# Mutational analysis of an antibody Fv against an Hsp20 family protein

The target was an Hsp20/alpha crystallin family protein from Chloroflexota, possibly a single domain of it. Its site lay mainly across β-strands, where hydrophobic side chains sat among charged ones, and extended into neighbouring loops.

Target sequence: MIRSTRTHRPPTDVIELADKILVLVEIAGMQTEDLNISLHEKRLTISGRRKKPEHHQAAYHQLEIGFGDFKVELDLPWTIEKDDVTATYEAGLLAVELPRKTSRTIPIVDVSGDA

Starting Fv: VH: EVQLVESGGGLVQPGGSLRLSCAASGFTISSYPMHWVRQAPGKGLEWVAAIKVKGDRTYYADSVKGRFTISADTSKNTAYLQMNSLRAEDTAVYYCSRRISPFKQDVWGQGTLVTVSS VL: DIQMTQSPSSLSASVGDRVTITCRASQDIYIFLAWYQQKPGKAPKLLIYSASNLKSGVPSRFSGSRSGTDFTLTISSLQPEDFATYYCQQVLIEPHTFGQGTKVEIK

A model of the two together, with the target as the first chain:
């Protein structure tokens, strides 16, 4: 019996664009509720657990698929607008869009009855 | 049923302006990016602009930057394309489309024709 | 901007033929590619997303594949209703550029 506990680091591409960063993580066999994404200032953490299928009455000859806990940690080049972060999982690819925090324009508010 | 209906096309002189509307039904435009795509007569499809209403972010093709403005009115569930300083090469059918995921634009309107001619 | 080079620009084929249309991206777009069908006077119709996934309701004679930055739309047995123009679109990075289109004429 092989006993192994380790954190898998899936293949990850980071694409810096003018107004956003795209983080693409190749992680098959997940459901969205199993994925955790957190962002503290410029530190992005993506984590989760890929459960190993159980095969009763089986002998394993080769085990190379990275089941168990996984984590991706990235230091981002700019401050991110957290409220506009989106994440989508499809076809084994997690796509996280991290928009650059922009200078806000402080509006001069006309309160005379405009919605 | 999810639908998009474009309106506001017509004949305009060069240098003029038009505002196109894209009325959405069956979903809330604040939830999905909205896109404009145009097609000149006998030509291929050209991506024009997009808006992510959540976060108030807009994107433009270089051919229209500074002249076109995409916007949305969530209370009317309608996206808009304000087209200024129109040129003959802006003559096209303009489609609006919803992008339901990063991988697909699944709903398209039937288009509205803009003709820029003297 | 990412350029999408589509070929051929047009083709003629008979009902029952296997038709192949290719699209090459100027840089890696992973699986962020869609294929559309457009009939004259109509809006584009999504056929394939994520390079190879058929949209619900699209006939199984349509398929998509990827090899690096080369993408292929295949119609395994051309039908009369498949007379149309086909476009690829990259959807990774704005502007979401289209290929030039391929007009399929049934002979």
């Amino acid at each position: 019996m092989i006993r192994s506990t380790r954190t898998h680091r899936p293949p990850t591409d980071v694409i810096e664009l003018a107004d956003k960063i795209l983080v693409l993580v190749e992680i098959a066999g997940m459901q969205t509720e199993d994925l955790n994404i957190s962002l503290h200032e410029k530190r992005l953490t993506i984590s989760g657990r890929r459960k190993k299928p159980e095969h009763h009455q089986a002998a394993y000859h080769q085990l190379e698929i990275g089941f168990g806990d996984f984590k991706v940690e990235l230091d981002l080049p700019w401050t991110i607008e957290k409220d506009d972060v989106t994440a989508t999982y499809e076809a084994g690819l997690l796509a996280v869009e991290l928009p650059r925090k922009t200078s806000r324009t402080i509006p001069i508010v006309d309160v005379s009855g405009d919605a | 049923e999810v639908q998009l209906v474009e309106s506001g096309g017509g004949l305009v002189q060069p240098g003029g302006s038009l505002r196109l509307s894209c009325a959405a039904s069956g979903f809330t435009i604040s939830s999905y990016p909205m896109h404009w795509v145009r097609q000149a007569p006998g030509k291929g499809l050209e991506w024009v602009a997009a808006i992510k209403v959540k976060g108030d972010r807009t994107y433009y093709a270089d051919s229209v930057k500074g002249r076109f403005t995409i916007s949305a009115d969530t209370s009317k569930n309608t996206a808009y394309l304000q087209m200024n300083s129109l040129r003959a090469e802006d003559t096209a059918v303009y489609y609006c489309s919803r992008r339901i995921s990063p991988f697909k634009q699944d709903v398209w309107g039937q288009g509205t024709l803009v003709t820029v001619s003297s | 901007d990412i350029q999408m080079t589509q070929s051929p620009s047009s083709l003629s084929a008979s009902v029952g033929d296997r038709v192949t249309i290719t699209c090459r991206a100027s840089q890696d777009i992973y699986i962020f590619l869609a294929w559309y069908q457009q009939k004259p006077g109509k809006a584009p119709k999504l056929l394939i997303y994520s390079a190879s996934n058929l949209k619900s309701g699209v006939p199984s004679r349509f398929s998509g594949s990827r090899s690096g930055t080369d993408f292929t739309l295949t119609i395994s047995s051309l039908q009369p209703e498949d007379f149309a123009t086909y476009y690829c679109q990259q959807v990774l990075i704005e502007p979401h550029t289209f290929g030039q289109g391929t007009k399929v004429e049934i002979k």

All structures and binding outcomes below were predicted by computer, not measured. The prefixes H: and L: mark the antibody's heavy and light chains, each numbered sequentially; unprefixed residues belong to the target. Each variant was built on the running best and compared with it, and mutations were carried forward only where stated.

## 1. H:Gly55Val + H:Asp56Gly + H:Arg57His

In CDR-H2, H:Gly55 grazed Asp84, H:Asp56 had no stable partner, and H:Arg57 lay against Pro99 while hydrogen-bonding to the Arg100 backbone. The modelled interface deteriorated. No reliable pose emerged, so contacts could not explain why.

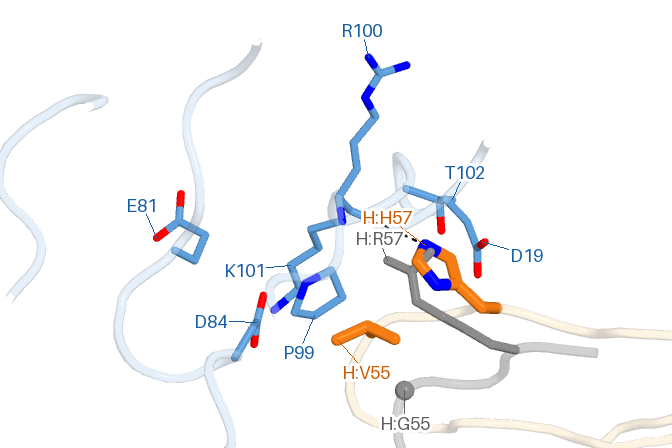
H:Arg57His and H:Gly55Val near Asp84, Pro99 and Arg100, with old side chains gray, new ones orange and target residues blue. Here and below, any dashes link polar atoms that lie close in one sampled model; some don't hold up in repeat predictions, and the text doesn't count them.

## 2. H:Gly55Val + H:Arg57His + H:Pro102Phe

The same mutations at H:Gly55 and H:Arg57 were paired with one at H:Pro102, which rested on Thr88 from CDR-H3. The modelled interface improved, giving a new running best.

H:Val55 packed against Asp84 and Pro99, and its backbone hydrogen-bonded to Thr102. H:His57 kept the arginine's contacts and added Asp19 and Thr102. H:Phe102 spread across Thr86 to Thr88 and Ala95 to Glu97. Greater burial of the strand surface probably contributed, although no mutation was isolated.

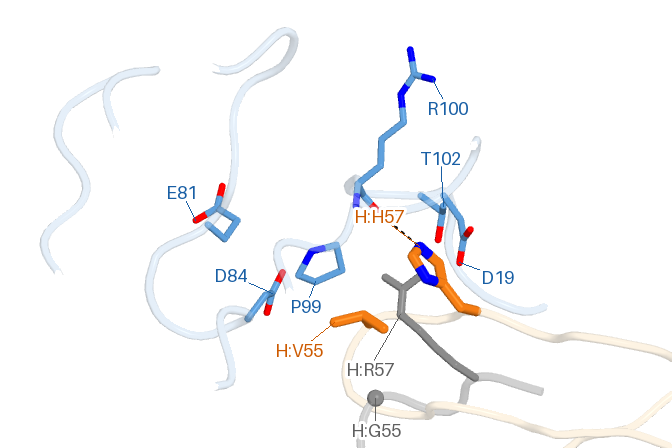
H:Arg57His and H:Gly55Val beside Asp19, Asp84, Pro99 and Arg100.

## 3. L:Phe32Ile

L:Phe32, in CDR-L1, lay against Leu24 and Leu93. Its replacement brought a predicted gain and was carried forward.

Isoleucine retained only Leu93, and H:His57 lost Thr102. However, H:Phe102 now reached Leu22, and H:Phe103 reached Leu93 and Ala95. The smaller side chain may have let the CDR-H3 rings settle onto this hydrophobic patch.

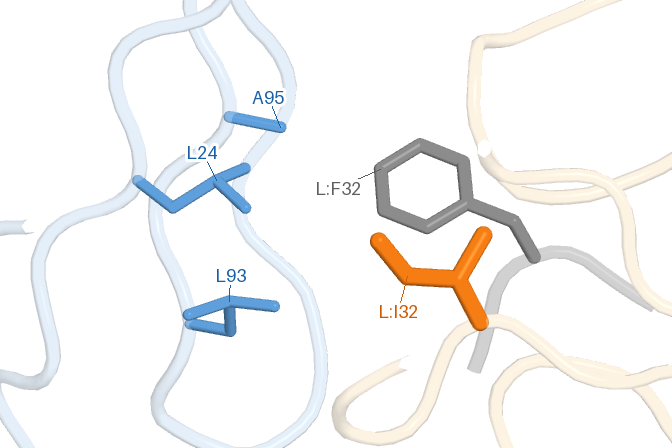
L:Phe32Ile with Leu24, Leu93 and Ala95.

## 4. L:Tyr30Lys + L:Ile93Arg

L:Tyr30 in CDR-L1 hydrogen-bonded to Asp13 and packed against it and Leu24, while L:Ile93 in CDR-L3 contacted Leu17. The predicted loss was large.

L:Lys30 formed a salt bridge with Asp13 but left Leu24, and L:Arg93 stayed on Leu17. An exposed ion pair may have been poor compensation for aromatic packing, and a charge beside leucine may have added a cost.

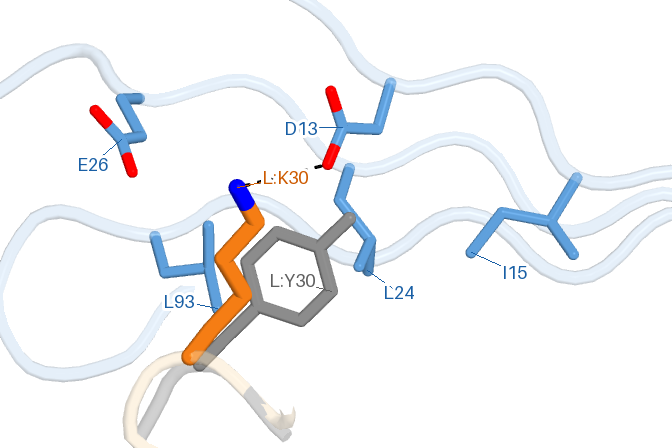
L:Tyr30Lys with Asp13, Ile15 and Leu24.

## 5. L:Tyr30Arg + L:Tyr49Thr + L:Ser50Asp

L:Tyr30 engaged Asp13 and Leu24; framework residue L:Tyr49 and CDR-L2 residue L:Ser50 only brushed Glu90. By the model, this variant was far less likely to bind.

L:Arg30 paired with Asp13 without covering Leu24, and L:Ile32 lost Leu93. L:Thr49 remained marginal, while L:Asp50 put a negative charge near Glu90. Lost packing and repulsion were both plausible causes.

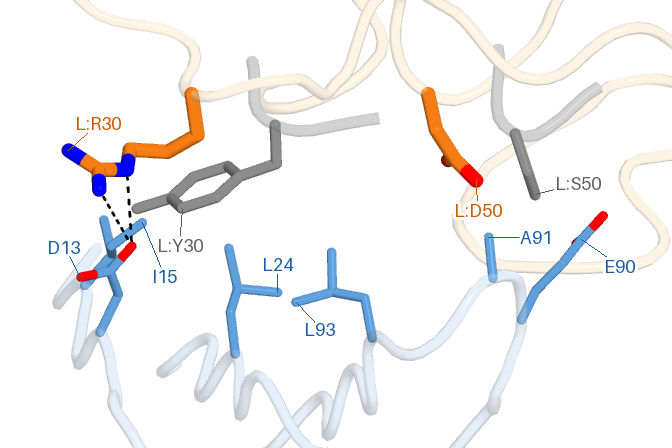
L:Tyr30Arg and L:Ser50Asp with Asp13, Leu24 and Glu90.

## 6. H:Lys52Ile + H:Asp56Tyr + H:Phe103Trp

H:Lys52 in CDR-H2 formed a salt bridge with Glu97, close to the like-charged Lys20. H:Asp56 had no regular contact, and H:Phe103 covered Thr88, Glu90, Leu93 and Ala95. These mutations were expected to hurt binding.

H:Ile52 lost the bridge, H:Tyr56 grazed Thr102 and Arg104, and H:Trp103 reached no new partners despite its bulk. L:Tyr49 gained packing on Glu90. The responsible mutation could not be identified.

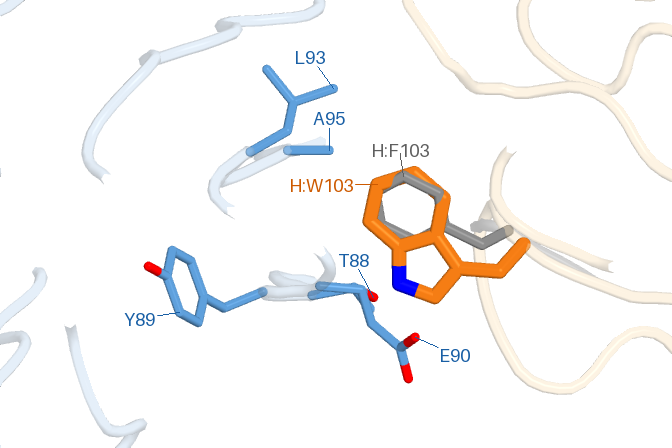
H:Phe103Trp against Thr88, Glu90, Leu93 and Ala95.

## 7. H:Val55Ile + H:Tyr59Phe + L:Ser50Ala

H:Val55 contacted Asp84 and Pro99, H:Tyr59 in CDR-H2 packed against and hydrogen-bonded to Asp19, and L:Ser50 skimmed Glu90. Predicted binding was essentially unchanged.

All three replacements kept their neighbours, although H:Phe59 lacked the hydrogen bond. L:Tyr49 packed onto Glu90, and L:Glu94 approached the like-charged Asp19. The H:Tyr59 hydroxyl appeared dispensable in this combination.

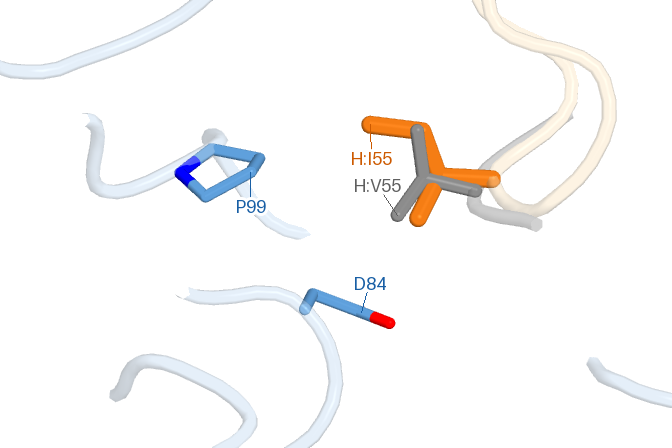
H:Val55Ile beside Asp84 and Pro99.

## 8. H:Phe102Tyr + L:Tyr30Arg + L:Leu92Met

H:Phe102 lay on Leu22, Ala95 and Glu97, and L:Tyr30 on Asp13 and Leu24. L:Leu92 in CDR-L3 made glancing contact with Leu22 and Leu24. The modelled interface deteriorated.

H:Tyr102 kept the same partners, L:Met92 packed on Leu22, and L:Arg30 formed salt bridges with Asp13 and Glu26. The tyrosine's packing on Leu24 was again missing, a possible cause, though the added hydroxyl on H:Tyr102 might also have suited its hydrophobic surroundings poorly.

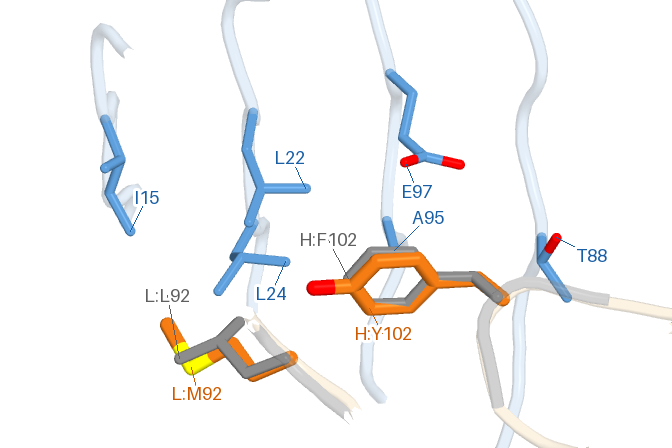
H:Phe102Tyr and L:Leu92Met near Leu22, Leu24, Ala95 and Glu97.

## 9. H:Lys54Glu + H:His57Ser + H:Phe102His

From CDR-H2, H:Lys54 hydrogen-bonded to the Asp83 backbone, and H:His57 engaged Asp19, Pro99 and the Arg100 backbone. H:Phe102 covered Leu22, Ala95 and Glu97. A large predicted loss followed.

The model gave no dependable pose. An acid near Asp83 and Asp84, or a polar ring on the hydrophobic patch, could have been unfavorable, but this remained conjecture.

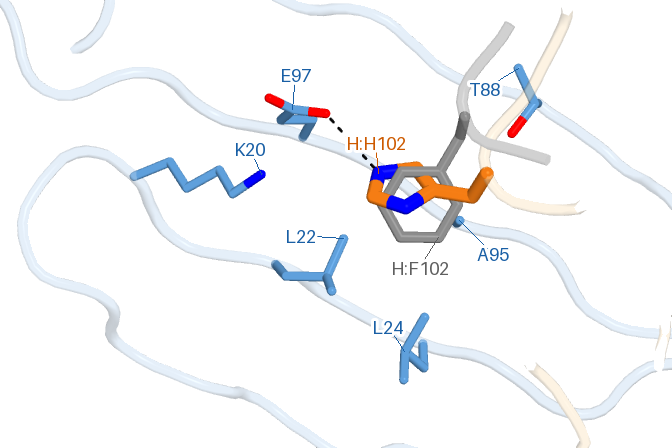
H:Phe102His near Leu22, Ala95 and Glu97.

## 10. H:Lys52Asn + H:His57Asn

H:Lys52 paired with Glu97 near Lys20, while H:His57 contacted Asp19, Pro99 and Arg100. The model rated binding about the same.

H:Asn52 had no lasting contact, H:Asn57 kept only the bond to the Arg100 backbone, and H:Val55 gained Lys101. The salt bridge was therefore not indispensable, perhaps because repulsion from Lys20 had offset it, although H:Arg99 now approached that lysine.

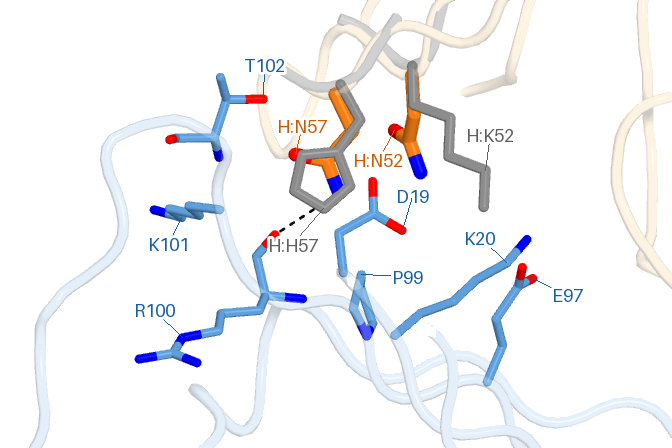
H:His57Asn and H:Lys52Asn near Lys20, Glu97, Pro99 and Arg100.

## 11. L:Ser52Ala

L:Ser52 in CDR-L2 made no consistent contact with the target. Its mutation left predicted binding much as before. Alanine was equally uninvolved, as suited a position outside the interface.

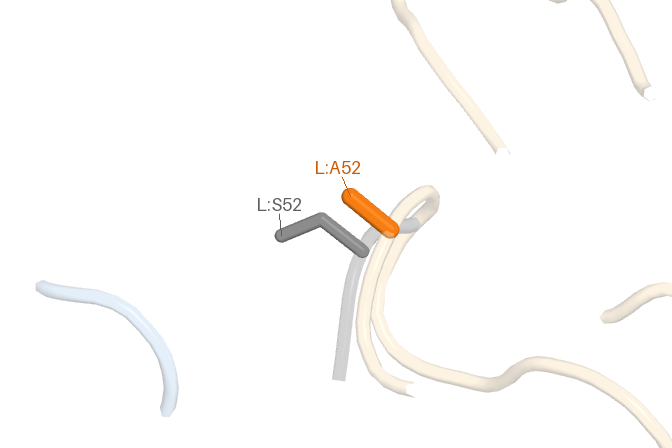
L:Ser52Ala, with no target residue close enough to draw.

## 12. H:Lys54His + H:Val55Ala + H:Ser101Tyr

H:Lys54 bonded to the Asp83 backbone, H:Val55 rested on Asp84 and Pro99, and H:Ser101 in CDR-H3 grazed Thr88. The variant was much less likely to bind, by the model.

Without a credible pose, the cause was unresolved. Weaker CDR-H2 contacts and crowding by the tyrosine were both possible.

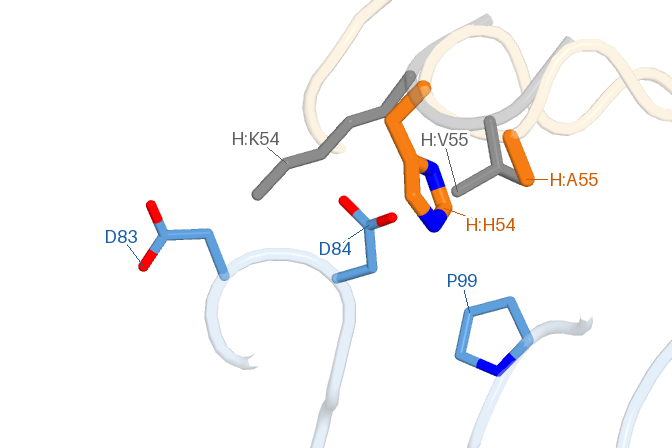
H:Lys54His and H:Val55Ala near Asp83, Asp84 and Pro99, with the variant laid onto the earlier design's pose.

## 13. H:Ser101Asn + L:Ile32Val

H:Ser101 lightly touched Thr88, and L:Ile32 packed against Leu93. The pair was expected to help binding and entered the running best.

H:Asn101 packed on Thr88, whereas L:Val32 drew back to marginal contact with Leu93. L:Glu94 came near Asp19. Closer CDR-H3 packing may have explained the gain, but the two contributions could not be separated.

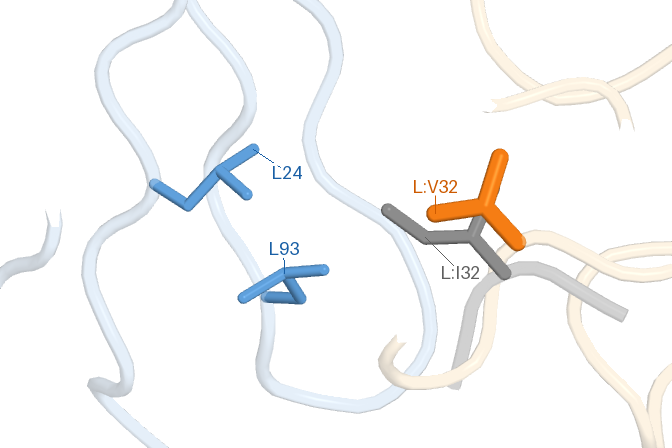
L:Ile32Val beside Leu24 and Leu93.

## 14. H:Asp56Ile + L:Tyr30Phe

H:Asp56 now brushed Thr102, and L:Tyr30 still hydrogen-bonded to Asp13 while packing on it and Leu24. The modelled interface deteriorated sharply.

H:Ile56 remained peripheral. L:Phe30 preserved the packing without the hydrogen bond, and L:Ile31 lost Ala91. This suggested that the hydroxyl mattered, although removing H:Asp56 might also have disturbed CDR-H2.

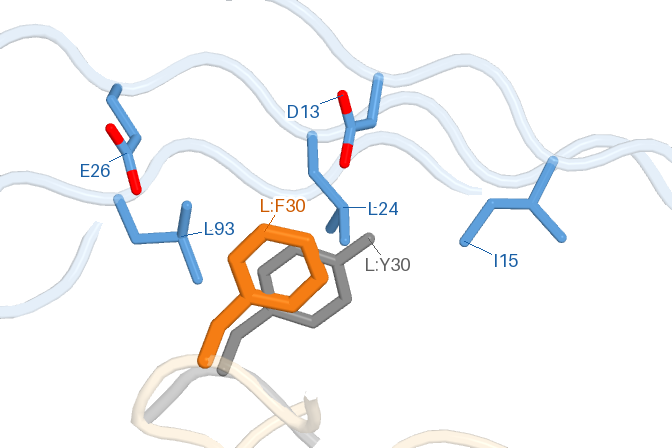
L:Tyr30Phe with Asp13, Ile15 and Leu24.

## 15. L:Tyr49Leu + L:Ser50Asp

L:Tyr49 now packed against Glu90, which L:Ser50 touched only lightly. These mutations were expected to hurt binding severely.

L:Leu49 scarcely reached Glu90, L:Asp50 pressed a like charge against it, and L:Asn53 lost its hydrogen bond to it. Repulsion was a likely factor, as in variant 5, but both variants had also removed L:Tyr49.

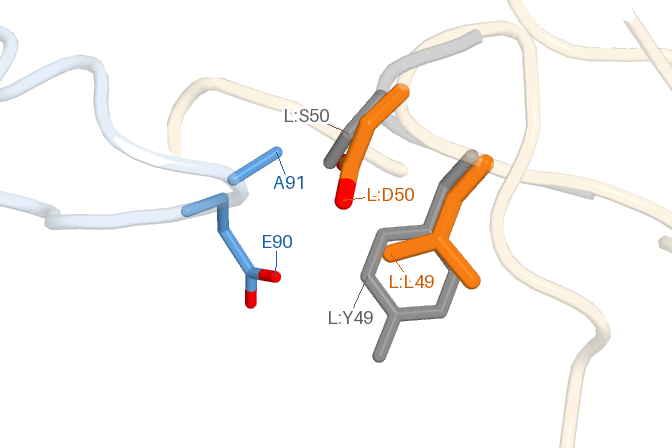
L:Ser50Asp and L:Tyr49Leu near Glu90 and Ala91.

## 16. L:Val32Leu + L:Ile93Glu

L:Val32 skimmed Leu93, and L:Ile93 sat against Leu17. The result was a large predicted loss.

L:Leu32 only grazed Leu24 and Leu93, and L:Glu93 remained on Leu17. L:Tyr30 gained Ile15, but H:Phe102 lost Leu24, L:Ile31 lost Ala91 and L:Asn53 lost its bond to Glu90. As in variant 4, a charge beside Leu17 may have been costly; the leucine may also have displaced its neighbours.

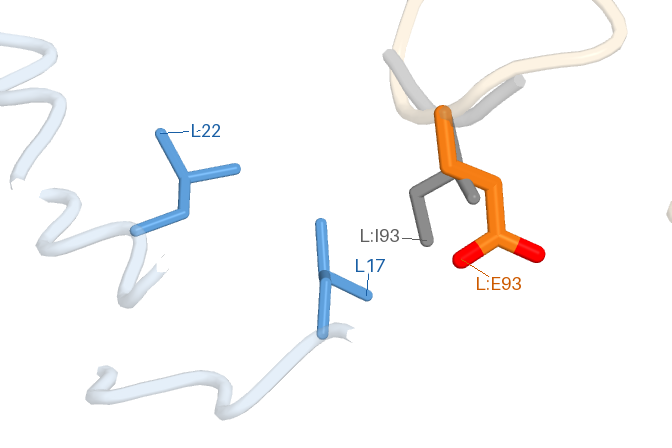
L:Ile93Glu beside Leu17 and Leu22.

## 17. L:Tyr30Gly

Here L:Tyr30, with its hold on Asp13 and Leu24, was mutated alone. Predicted binding fell steeply.

Glycine made no stable contact, and the contacts of L:Ile31 with Ala91 and L:Asn53 with Glu90 also disappeared. The tyrosine thus seemed to anchor the surrounding light-chain interface.

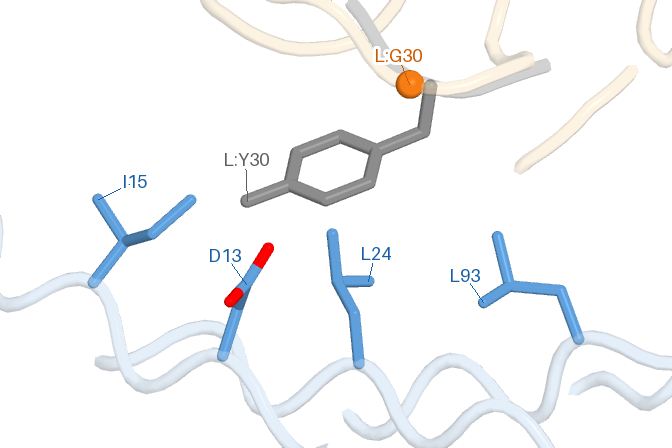
L:Tyr30Gly near Asp13, Ile15 and Leu24.

## The final design and the target's preferences

The best design overall was variant 13, which differed from the start by H:Gly55Val + H:Arg57His + H:Ser101Asn + H:Pro102Phe + L:Phe32Val. It was predicted to bind far better than the starting Fv, and its interface was modelled with moderate confidence.

Final Fv: VH: EVQLVESGGGLVQPGGSLRLSCAASGFTISSYPMHWVRQAPGKGLEWVAAIKVKVDHTYYADSVKGRFTISADTSKNTAYLQMNSLRAEDTAVYYCSRRINFFKQDVWGQGTLVTVSS VL: DIQMTQSPSSLSASVGDRVTITCRASQDIYIVLAWYQQKPGKAPKLLIYSASNLKSGVPSRFSGSRSGTDFTLTISSLQPEDFATYYCQQVLIEPHTFGQGTKVEIK

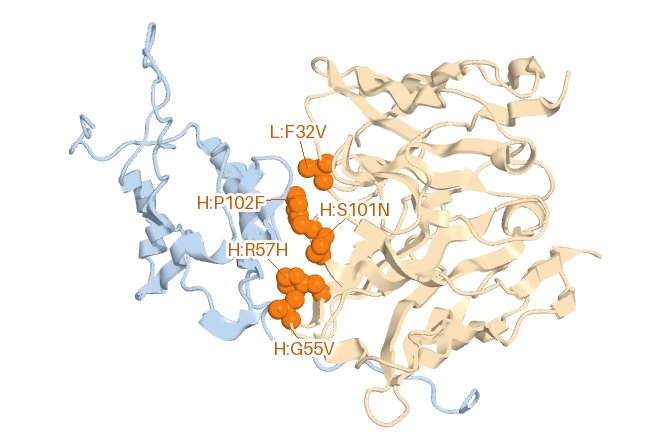
The final complex, with the target pale blue, the binder pale orange and side chains that differ from the start as orange spheres.

The predictions favored covering the target's hydrophobic strand surface, notably Leu22, Leu24, Leu93 and Ala95, with phenylalanines at H:102 and H:103, accompanied by a compact aliphatic residue at L:32. At L:30 they favored tyrosine, which combined packing on Leu24 with a hydrogen bond to Asp13; every variant replacing it ranked lower, even those forming salt bridges.

Around this core, the preferred designs had valine or isoleucine at H:55 against Asp84 and Pro99, asparagine on Thr88 from H:101, lysine at H:54 and a side chain at H:57 able to bond to the Arg100 backbone. H:52, H:59 and L:52 appeared more tolerant.

On the evidence of combined mutations, the predictions argued against a charge at L:93 beside Leu17, and against an acid at L:50 or the loss of L:Tyr49 beside Glu90.